The starting design is an antibody Fv modelled against ferrous iron transport protein A from Burkholderiales. Its heavy chain (HC) rests aromatic side chains on a largely nonpolar stretch of target strands, while its light chain (LC) covers the adjoining surface.

Target sequence: MRPEVSVPVTLDDALLRQPLQVDGIDVTGAPPEWATWLSDIGFVPGERVMLLHRAAMGGDPLVARIGLSTFALRRAEAACIQVSVPAGA

Starting design: VH: EVQLQQPGPVLVKPGPSVKISCKASGFNFKNYPLHWVKQSHGKSLEWIGLVFFYFGYSYYNQQFKGKATLTVDTSSSTAYMDLNSLTSEDSAVYYCTREPSKGEPKGVWGTGTTVTVSS VL: QIVLTQSPALMAASPGEKVTITCSVSSSSIGNSLHWYQQKSETSPKPWIYGTSNLASGVPVRFSGSGSGTSYSLTISSMEAEDAATYYCQQNYSLPWTFGGGTKLEIK

The predicted pose of the binder on its target:
Amino acid sequence: MRPEVSVPVTLDDALLRQPLQVDGIDVTGAPPEWATWLSDIGFVPGERVMLLHRAAMGGDPLVARIGLSTFALRRAEAACIQVSVPAGA
Amino acid sequence: EVQLQQPGPVLVKPGPSVKISCKASGFNFKNYPLHWVKQSHGKSLEWIGLVFFYFGYSYYNQQFKGKATLTVDTSSSTAYMDLNSLTSEDSAVYYCTREPSKGEPKGVWGTGTTVTVSS
Amino acid sequence: QIVLTQSPALMAASPGEKVTITCSVSSSSIGNSLHWYQQKSETSPKPWIYGTSNLASGVPVRFSGSGSGTSYSLTISSMEAEDAATYYCQQNYSLPWTFGGGTKLEIK
Repeated sequence: MRPEVSVPVTLDDALLRQPLQVDGIDVTGAPPEWATWLSDIGFVPGERVMLLHRAAMGGDPLVARIGLSTFALRRAEAACIQVSVPAGA
Repeated sequence: EVQLQQPGPVLVKPGPSVKISCKASGFNFKNYPLHWVKQSHGKSLEWIGLVFFYFGYSYYNQQFKGKATLTVDTSSSTAYMDLNSLTSEDSAVYYCTREPSKGEPKGVWGTGTTVTVSS
Repeated sequence: QIVLTQSPALMAASPGEKVTITCSVSSSSIGNSLHWYQQKSETSPKPWIYGTSNLASGVPVRFSGSGSGTSYSLTISSMEAEDAATYYCQQNYSLPWTFGGGTKLEIK
């Protein structure tokens, strides 16, 4: 039986308008200072996130809602943000 | 203190364009979008779009595509909205605003610019 | 897009009266991304209640916000003359942002 657990994806691969939560930040292969920067703007475990828009032609930026705010990320930055579907009520 | 300063009222003729500024002060807007909102007389508020200073990237409400162009000058911390092909339906108060964020939980609204398009 | 419907459009209240303004939302998914603004004549909208229930700095404690799902409200426990204004609800859960039509609150 497969679990109904959230898909273990990065924000970079998320579907538009799919409610998700942040599981953590993984900067393996990216500048290490991005971990602090992304956390400081609100990408912390448990926080709600949702991808709102992708730039035309699949380029930068992605526009996401994090908590009560809207923020734009490059695809490389969004790939550092681990997300899952929030557990059902 | 974070402030969004806009110019005072402008009176313009139908047909040409007008460019309205929104100068941000007291905060680094590098990572946060600035939104633009229209309020027509006696009507509610309409979201025009947003612009990101860091990317120079703009995203528009579909009803304002082709009407409004949103740009930024990061060196002066100033956002601009250009309204083209002016008609009387463009007469409104235009606000720039910043939504709540980790550093500014309540958000900030600009002082507003009244645009009057007279025939 | 997400539609916000405010009621009533217009009301009056006597000093000391409890006031409730409602905002009905076409989607049950917006969570805490429902905000309230106060606007007085000739001024910009002022953030008043953000994240459904958090008072902006300087807002009197007689104001409160609540709600979930499709129904949200702004409540004034005891009306004061300075509370006469137009109140707007707004969602920023998704783009485009949408606003309620406003509730004009007058003092009797």

All structures and binding changes here come from computation, not measurement. Numbering is sequential along each chain. Binder residues are labelled HC or LC, and unlabelled residues belong to the target.

In CDR-H2, HC Phe52 lies against Val63, Phe71 and Ala72, HC Phe55 against Pro61 and Ala72 through Arg74, and HC Tyr57 against His53. CDR-H1 touches Thr70 and Phe71, CDR-H3 hydrogen-bonds to Ser69 and Thr70, and CDR-L3 meets Met50, Leu52 and Arg65. Each mutant is compared with the reference, the best design so far.

Following LC Asn92Met, the binder is predicted to bind more tightly. The CDR-L3 asparagine hydrogen-bonds to Arg65 and the Leu68 backbone, whereas methionine only grazes Arg65. However, LC Tyr93 now packs against Arg65 and LC Trp97 against Thr70, so better packing nearby may outweigh the lost bonds. This mutant becomes the reference.

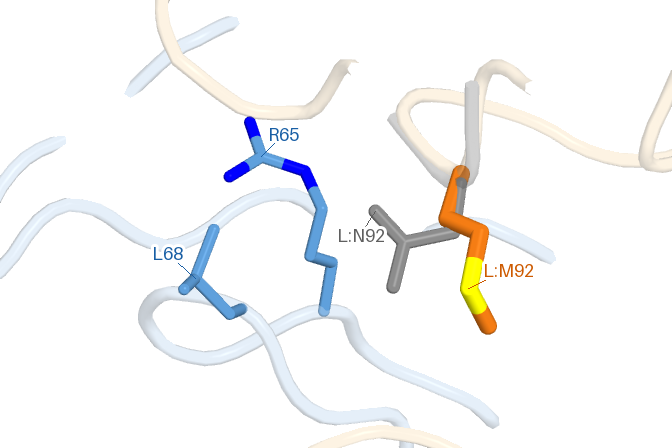
LC Asn92Met beside Arg65 and Leu68, with the old side chain gray, the new one orange and target residues blue. In every panel, a dashed line is a polar contact in that particular model; the description keeps to bonds found in a majority of the models.

LC Leu95Arg is expected to weaken the complex greatly. This CDR-L3 leucine sits against Leu52, and the mutant has no reliable pose. A charged group is probably a poor partner for that hydrophobic spot.

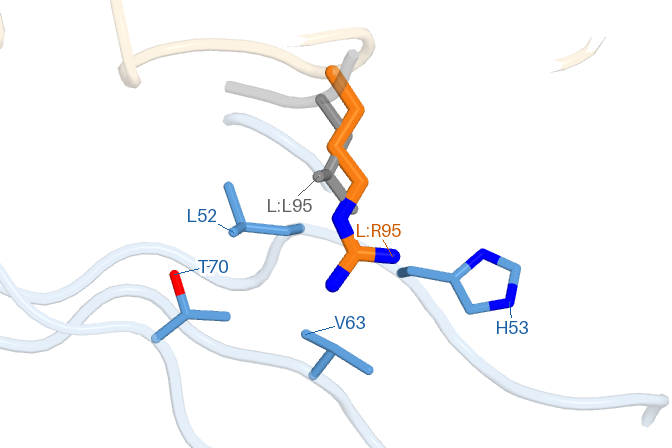
LC Leu95Arg overlaid on the earlier pose, near Leu52, His53, Val63 and Thr70.

In predicted binding, the HC Tyr59Arg mutant is severely impaired. The CDR-H2 tyrosine leans on His53, but with arginine the binder cannot be placed confidently. This position, too, seems to prefer an uncharged side chain.

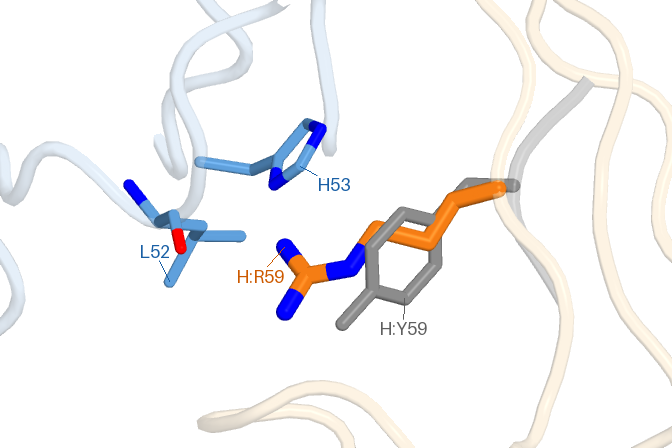
HC Tyr59Arg overlaid on the earlier pose, near Leu52 and His53.

With LC Ser33Thr and LC Tyr93Lys, the binder is predicted to bind far less tightly. Threonine in CDR-L1 gains packing against Arg65. Lysine keeps the tyrosine's contact with Met50 but loses its packing and backbone hydrogen bond with Arg65, and CDR-H3 loosens from Ser69. A positive charge near Arg65 may be unfavorable, though the substitutions are not tested separately.

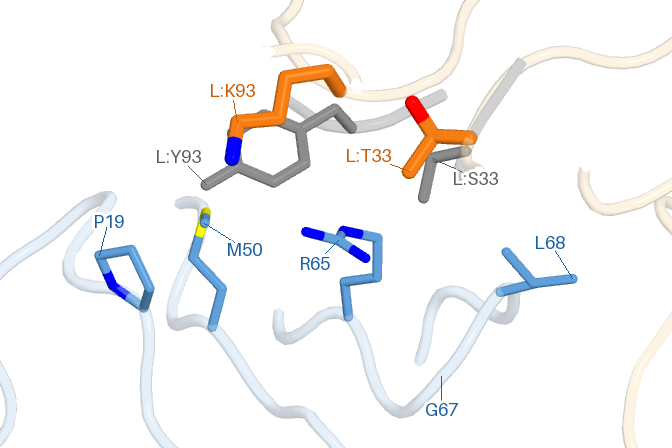
LC Tyr93Lys and LC Ser33Thr with Pro19, Met50, Arg65, Gly67 and Leu68.

Together, HC Tyr57Lys, HC Glu99His, LC Gly51Ser and LC Tyr93Ser are expected to weaken the complex greatly. They replace the side chains meeting His53, Thr70 and Met50, plus a glycine near Leu68. No dependable pose emerges, so the loss cannot be traced to one change.

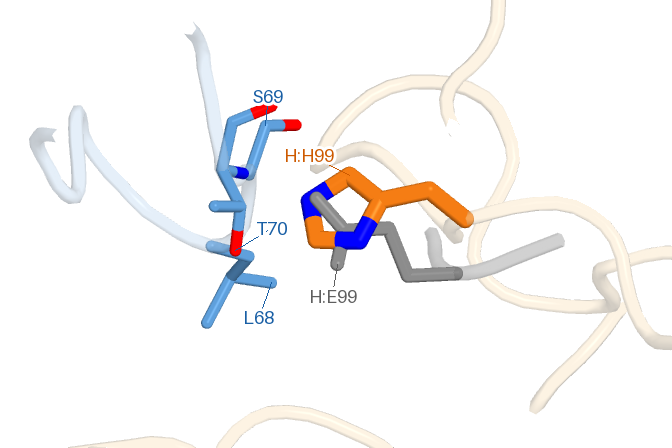
HC Glu99His overlaid on the earlier pose, near Leu68, Ser69 and Thr70.

For LC Ser33Arg, modelled binding is impaired. The serine only brushes Arg65, Gly67 and Leu68. Arginine reaches the Gly67 backbone with a hydrogen bond but brings its charge close to Arg65, and LC Trp97 leaves Thr70. Repulsion plausibly outweighs the new contacts, including those gained by HC Asn31 and HC Lys102.

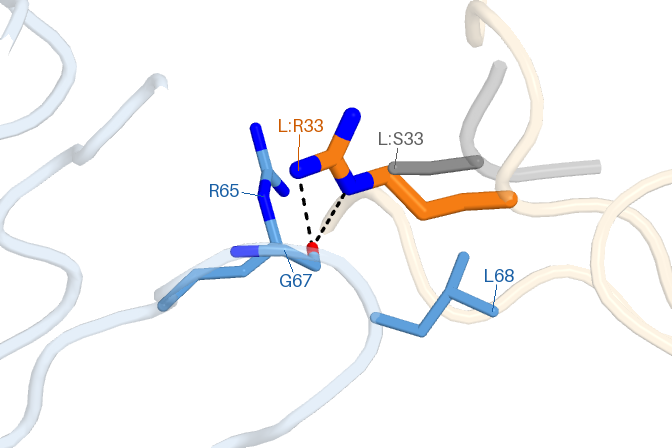
LC Ser33Arg with Arg65, Gly67 and Leu68.

Following LC Tyr50Ile, the binder is predicted to bind about as tightly as the reference. Either side chain at this framework position only skims Leu68, so little is at stake. The tyrosine stays.

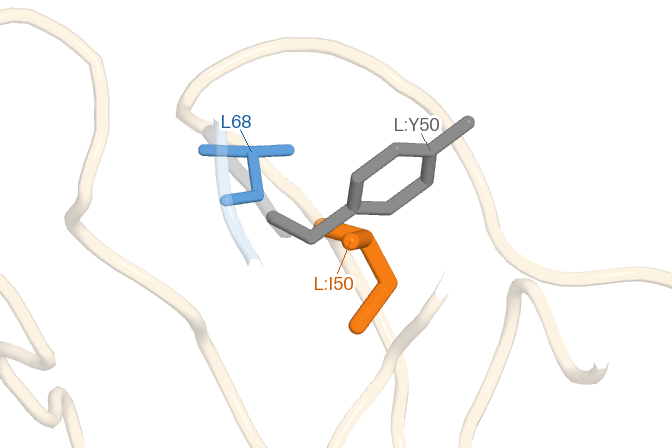
LC Tyr50Ile beside Leu68.

The combination of HC Pro33Ala, HC Phe55Tyr, HC Ser58Thr and LC Met92Asp is expected to weaken the complex greatly. The first two alter residues packed against Thr70 and the Pro61 patch, while the others replace residues with little or no contact. Without a trustworthy pose, the cause remains open.

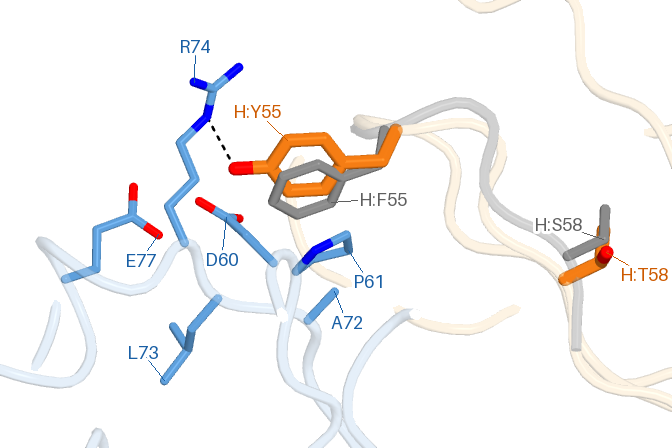
HC Phe55Tyr and HC Ser58Thr with Asp60, Pro61, Ala72, Leu73, Arg74 and Glu77.

In predicted binding, the mutant with HC Tyr32Glu and HC Ser101Gly is improved. The CDR-H1 tyrosine has no steady contact in the reference, whereas glutamate packs against Phe71, presumably through its carbon chain. Glycine gives up a faint touch on Ser69, and neighboring CDR-H3 residues release Ser69 too. Meanwhile HC Asn31 shifts from Phe71 to Trp37, LC Tyr50 settles on Leu68 and LC Trp97 reaches Leu52. The gain may come from this repacking, and both substitutions enter the reference.

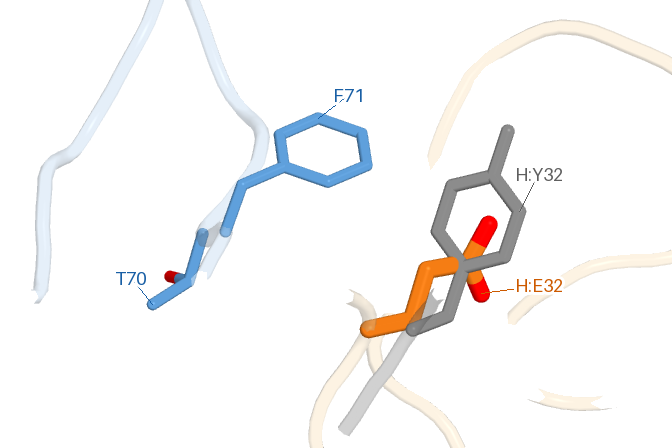
HC Tyr32Glu with Thr70 and Phe71.

With HC Tyr59Ile and LC Leu95Met, predicted binding stays about as tight. Isoleucine keeps His53 and adds Val63, methionine keeps Leu52, and LC Trp97 slips off Thr70. Both positions appear to accept nonpolar replacements, in contrast to arginine. The reference is unchanged.

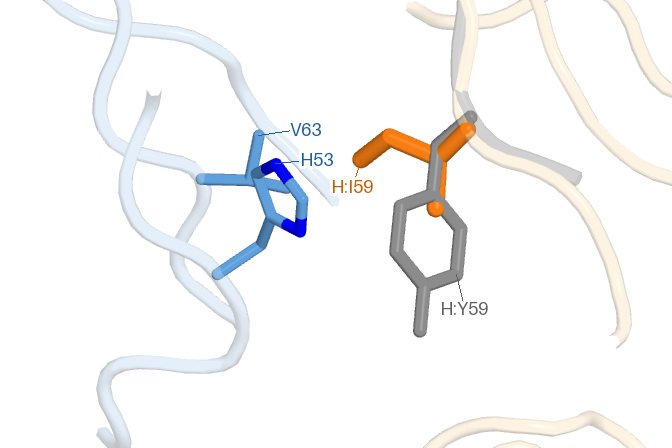
HC Tyr59Ile with His53 and Val63.

HC Asn31Ser, HC Phe52Ser, LC Asn32Asp and LC Gly51Arg together are expected to weaken the complex greatly. HC Ser31 loses the asparagine's Trp37 contact and hydrogen bonds to Ala72, and HC Ser52 cannot fill the ring's place against Val63, Phe71 and Ala72. LC Asp32 makes no lasting contact, while LC Arg51 reaches Leu68. The pose shifts and HC Phe55 leaves Pro61 and Ala72, suggesting that the heavy chain has lost its anchorage.

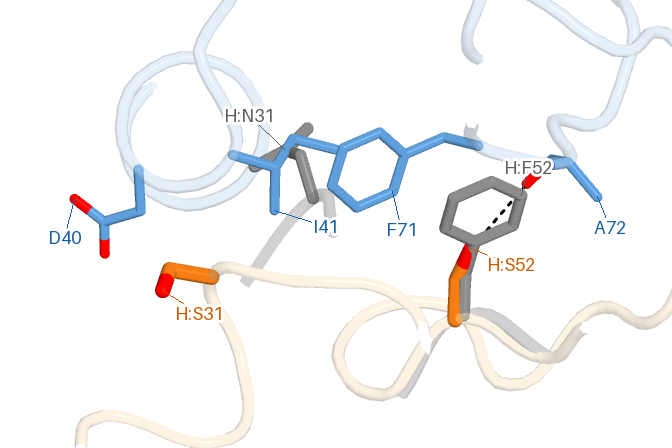
HC Asn31Ser and HC Phe52Ser with Asp40, Ile41, Phe71 and Ala72, the old binder overlaid on the new pose.

For HC Tyr57Asn, modelled binding is impaired. Tyrosine hydrogen-bonds to His53 and spans His53, Ala55 and Pro61, but asparagine retains only Pro61. LC Leu95 also loses Leu52. This single substitution suggests that the ring's reach matters, and that polarity alone cannot replace it.

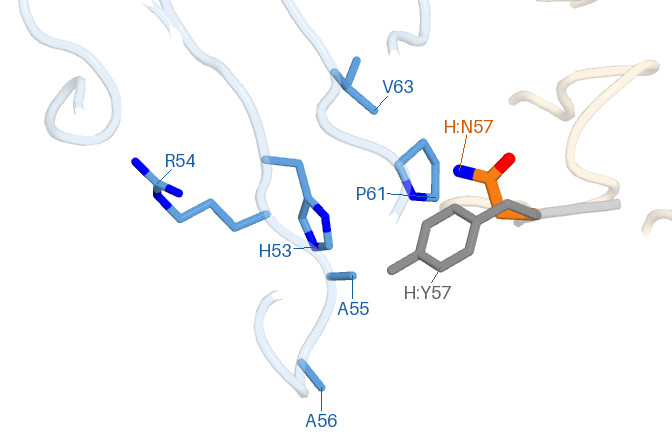
HC Tyr57Asn with His53, Arg54, Ala55, Ala56, Pro61 and Val63.

Following LC Tyr50Arg and LC Tyr93Val, the binder is predicted to bind far less tightly. Arginine preserves the Leu68 contact, but valine loses Arg65 and hardly reaches Met50. Arg65 instead forms a salt bridge with HC Glu99 and a hydrogen bond with the LC Met92 backbone. These apparently fail to compensate, with the missing ring a likely but unisolated cause.

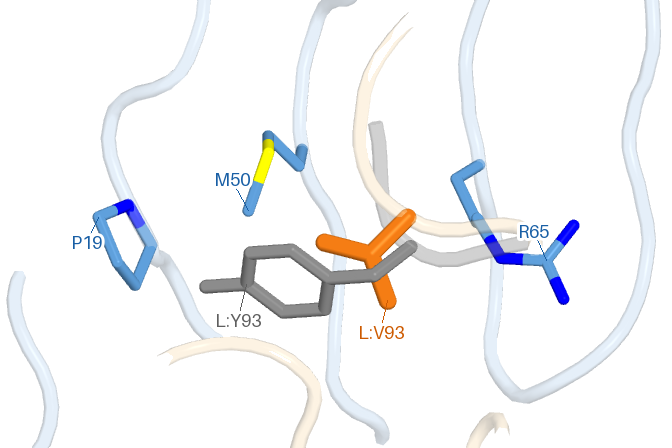
LC Tyr93Val with Pro19, Met50 and Arg65.

Combining HC Phe29Tyr, HC Tyr59Ile, HC Glu99Ser and LC Leu95Met is expected to strengthen the complex. HC Tyr29 packs against Ile41 and Phe71, where phenylalanine had no steady contact. HC Ser99 gives up the glutamate's hydrogen bonds to Thr70, while HC Lys102 gains Ile41 and a backbone hydrogen bond to Ser69. HC Ile59 and LC Met95 keep His53 and Leu52. Since that pair was neutral earlier, the gain probably involves HC Tyr29, HC Ser99 or both. All four are carried forward.

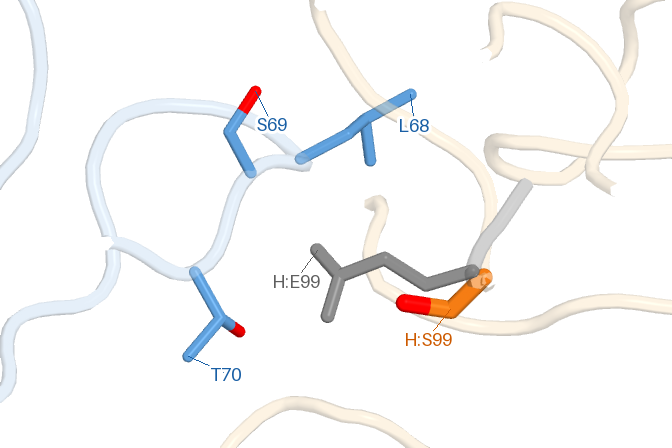
HC Glu99Ser with Leu68, Ser69 and Thr70.

In predicted binding, the mutant with HC Asn31Asp, HC Phe55Tyr, LC Ile30Ser and LC Tyr93Phe is impaired. Aspartate keeps Phe71 but loses Trp37 and Ala72. HC Tyr55 trades packing on Leu73 and Arg74 for a hydrogen bond to the Arg74 backbone. LC Ser30 newly touches Pro19, while LC Phe93 only grazes Met50 and Arg65. These conservative changes seem collectively to cost more than they add.

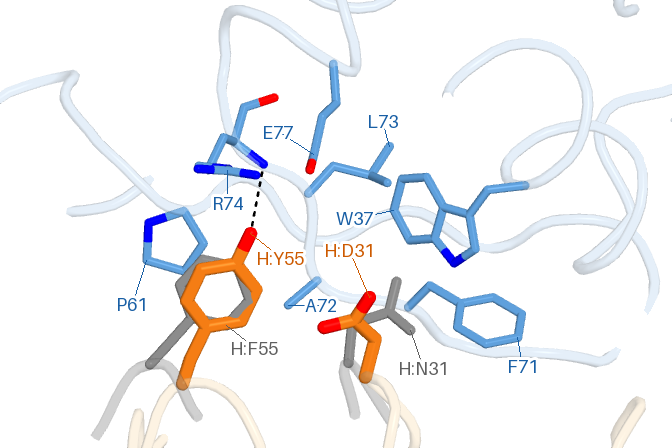
HC Phe55Tyr and HC Asn31Asp with Trp37, Pro61, Phe71, Ala72, Leu73, Arg74 and Glu77.

The best design carries HC Phe29Tyr, HC Tyr32Glu, HC Tyr59Ile, HC Glu99Ser, HC Ser101Gly, LC Asn92Met and LC Leu95Met. It has a confidently modelled interface and is predicted to bind far more tightly than the start.

Final design: VH: EVQLQQPGPVLVKPGPSVKISCKASGFNYKNEPLHWVKQSHGKSLEWIGLVFFYFGYSIYNQQFKGKATLTVDTSSSTAYMDLNSLTSEDSAVYYCTRSPGKGEPKGVWGTGTTVTVSS VL: QIVLTQSPALMAASPGEKVTITCSVSSSSIGNSLHWYQQKSETSPKPWIYGTSNLASGVPVRFSGSGSGTSYSLTISSMEAEDAATYYCQQMYSMPWTFGGGTKLEIK

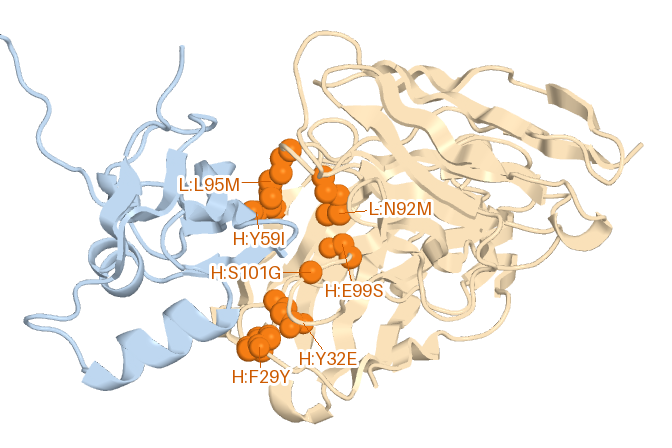
The whole final complex, with the target pale blue, the binder pale orange and side chains that differ from the start as orange spheres.

For this target, the predictions favor broad packing around Phe71, supplied by HC Tyr29, HC Glu32, HC Phe52 and HC Lys102, with HC Asn31 hydrogen-bonding to the Ala72 backbone. They favor keeping aromatic rings at HC Phe55 by Pro61, HC Tyr57 by His53, and LC Tyr93 by Met50 and Arg65, although only HC Tyr57 is tested alone. HC position 59 and LC position 95 suit uncharged, hydrophobic side chains, and methionine is preferred to asparagine at LC position 92. The original side-chain hydrogen bonds to Arg65 and Thr70 appear expendable. The predictions disfavor shrinking the aromatic anchors and placing positive charge against Leu52, His53 or Arg65.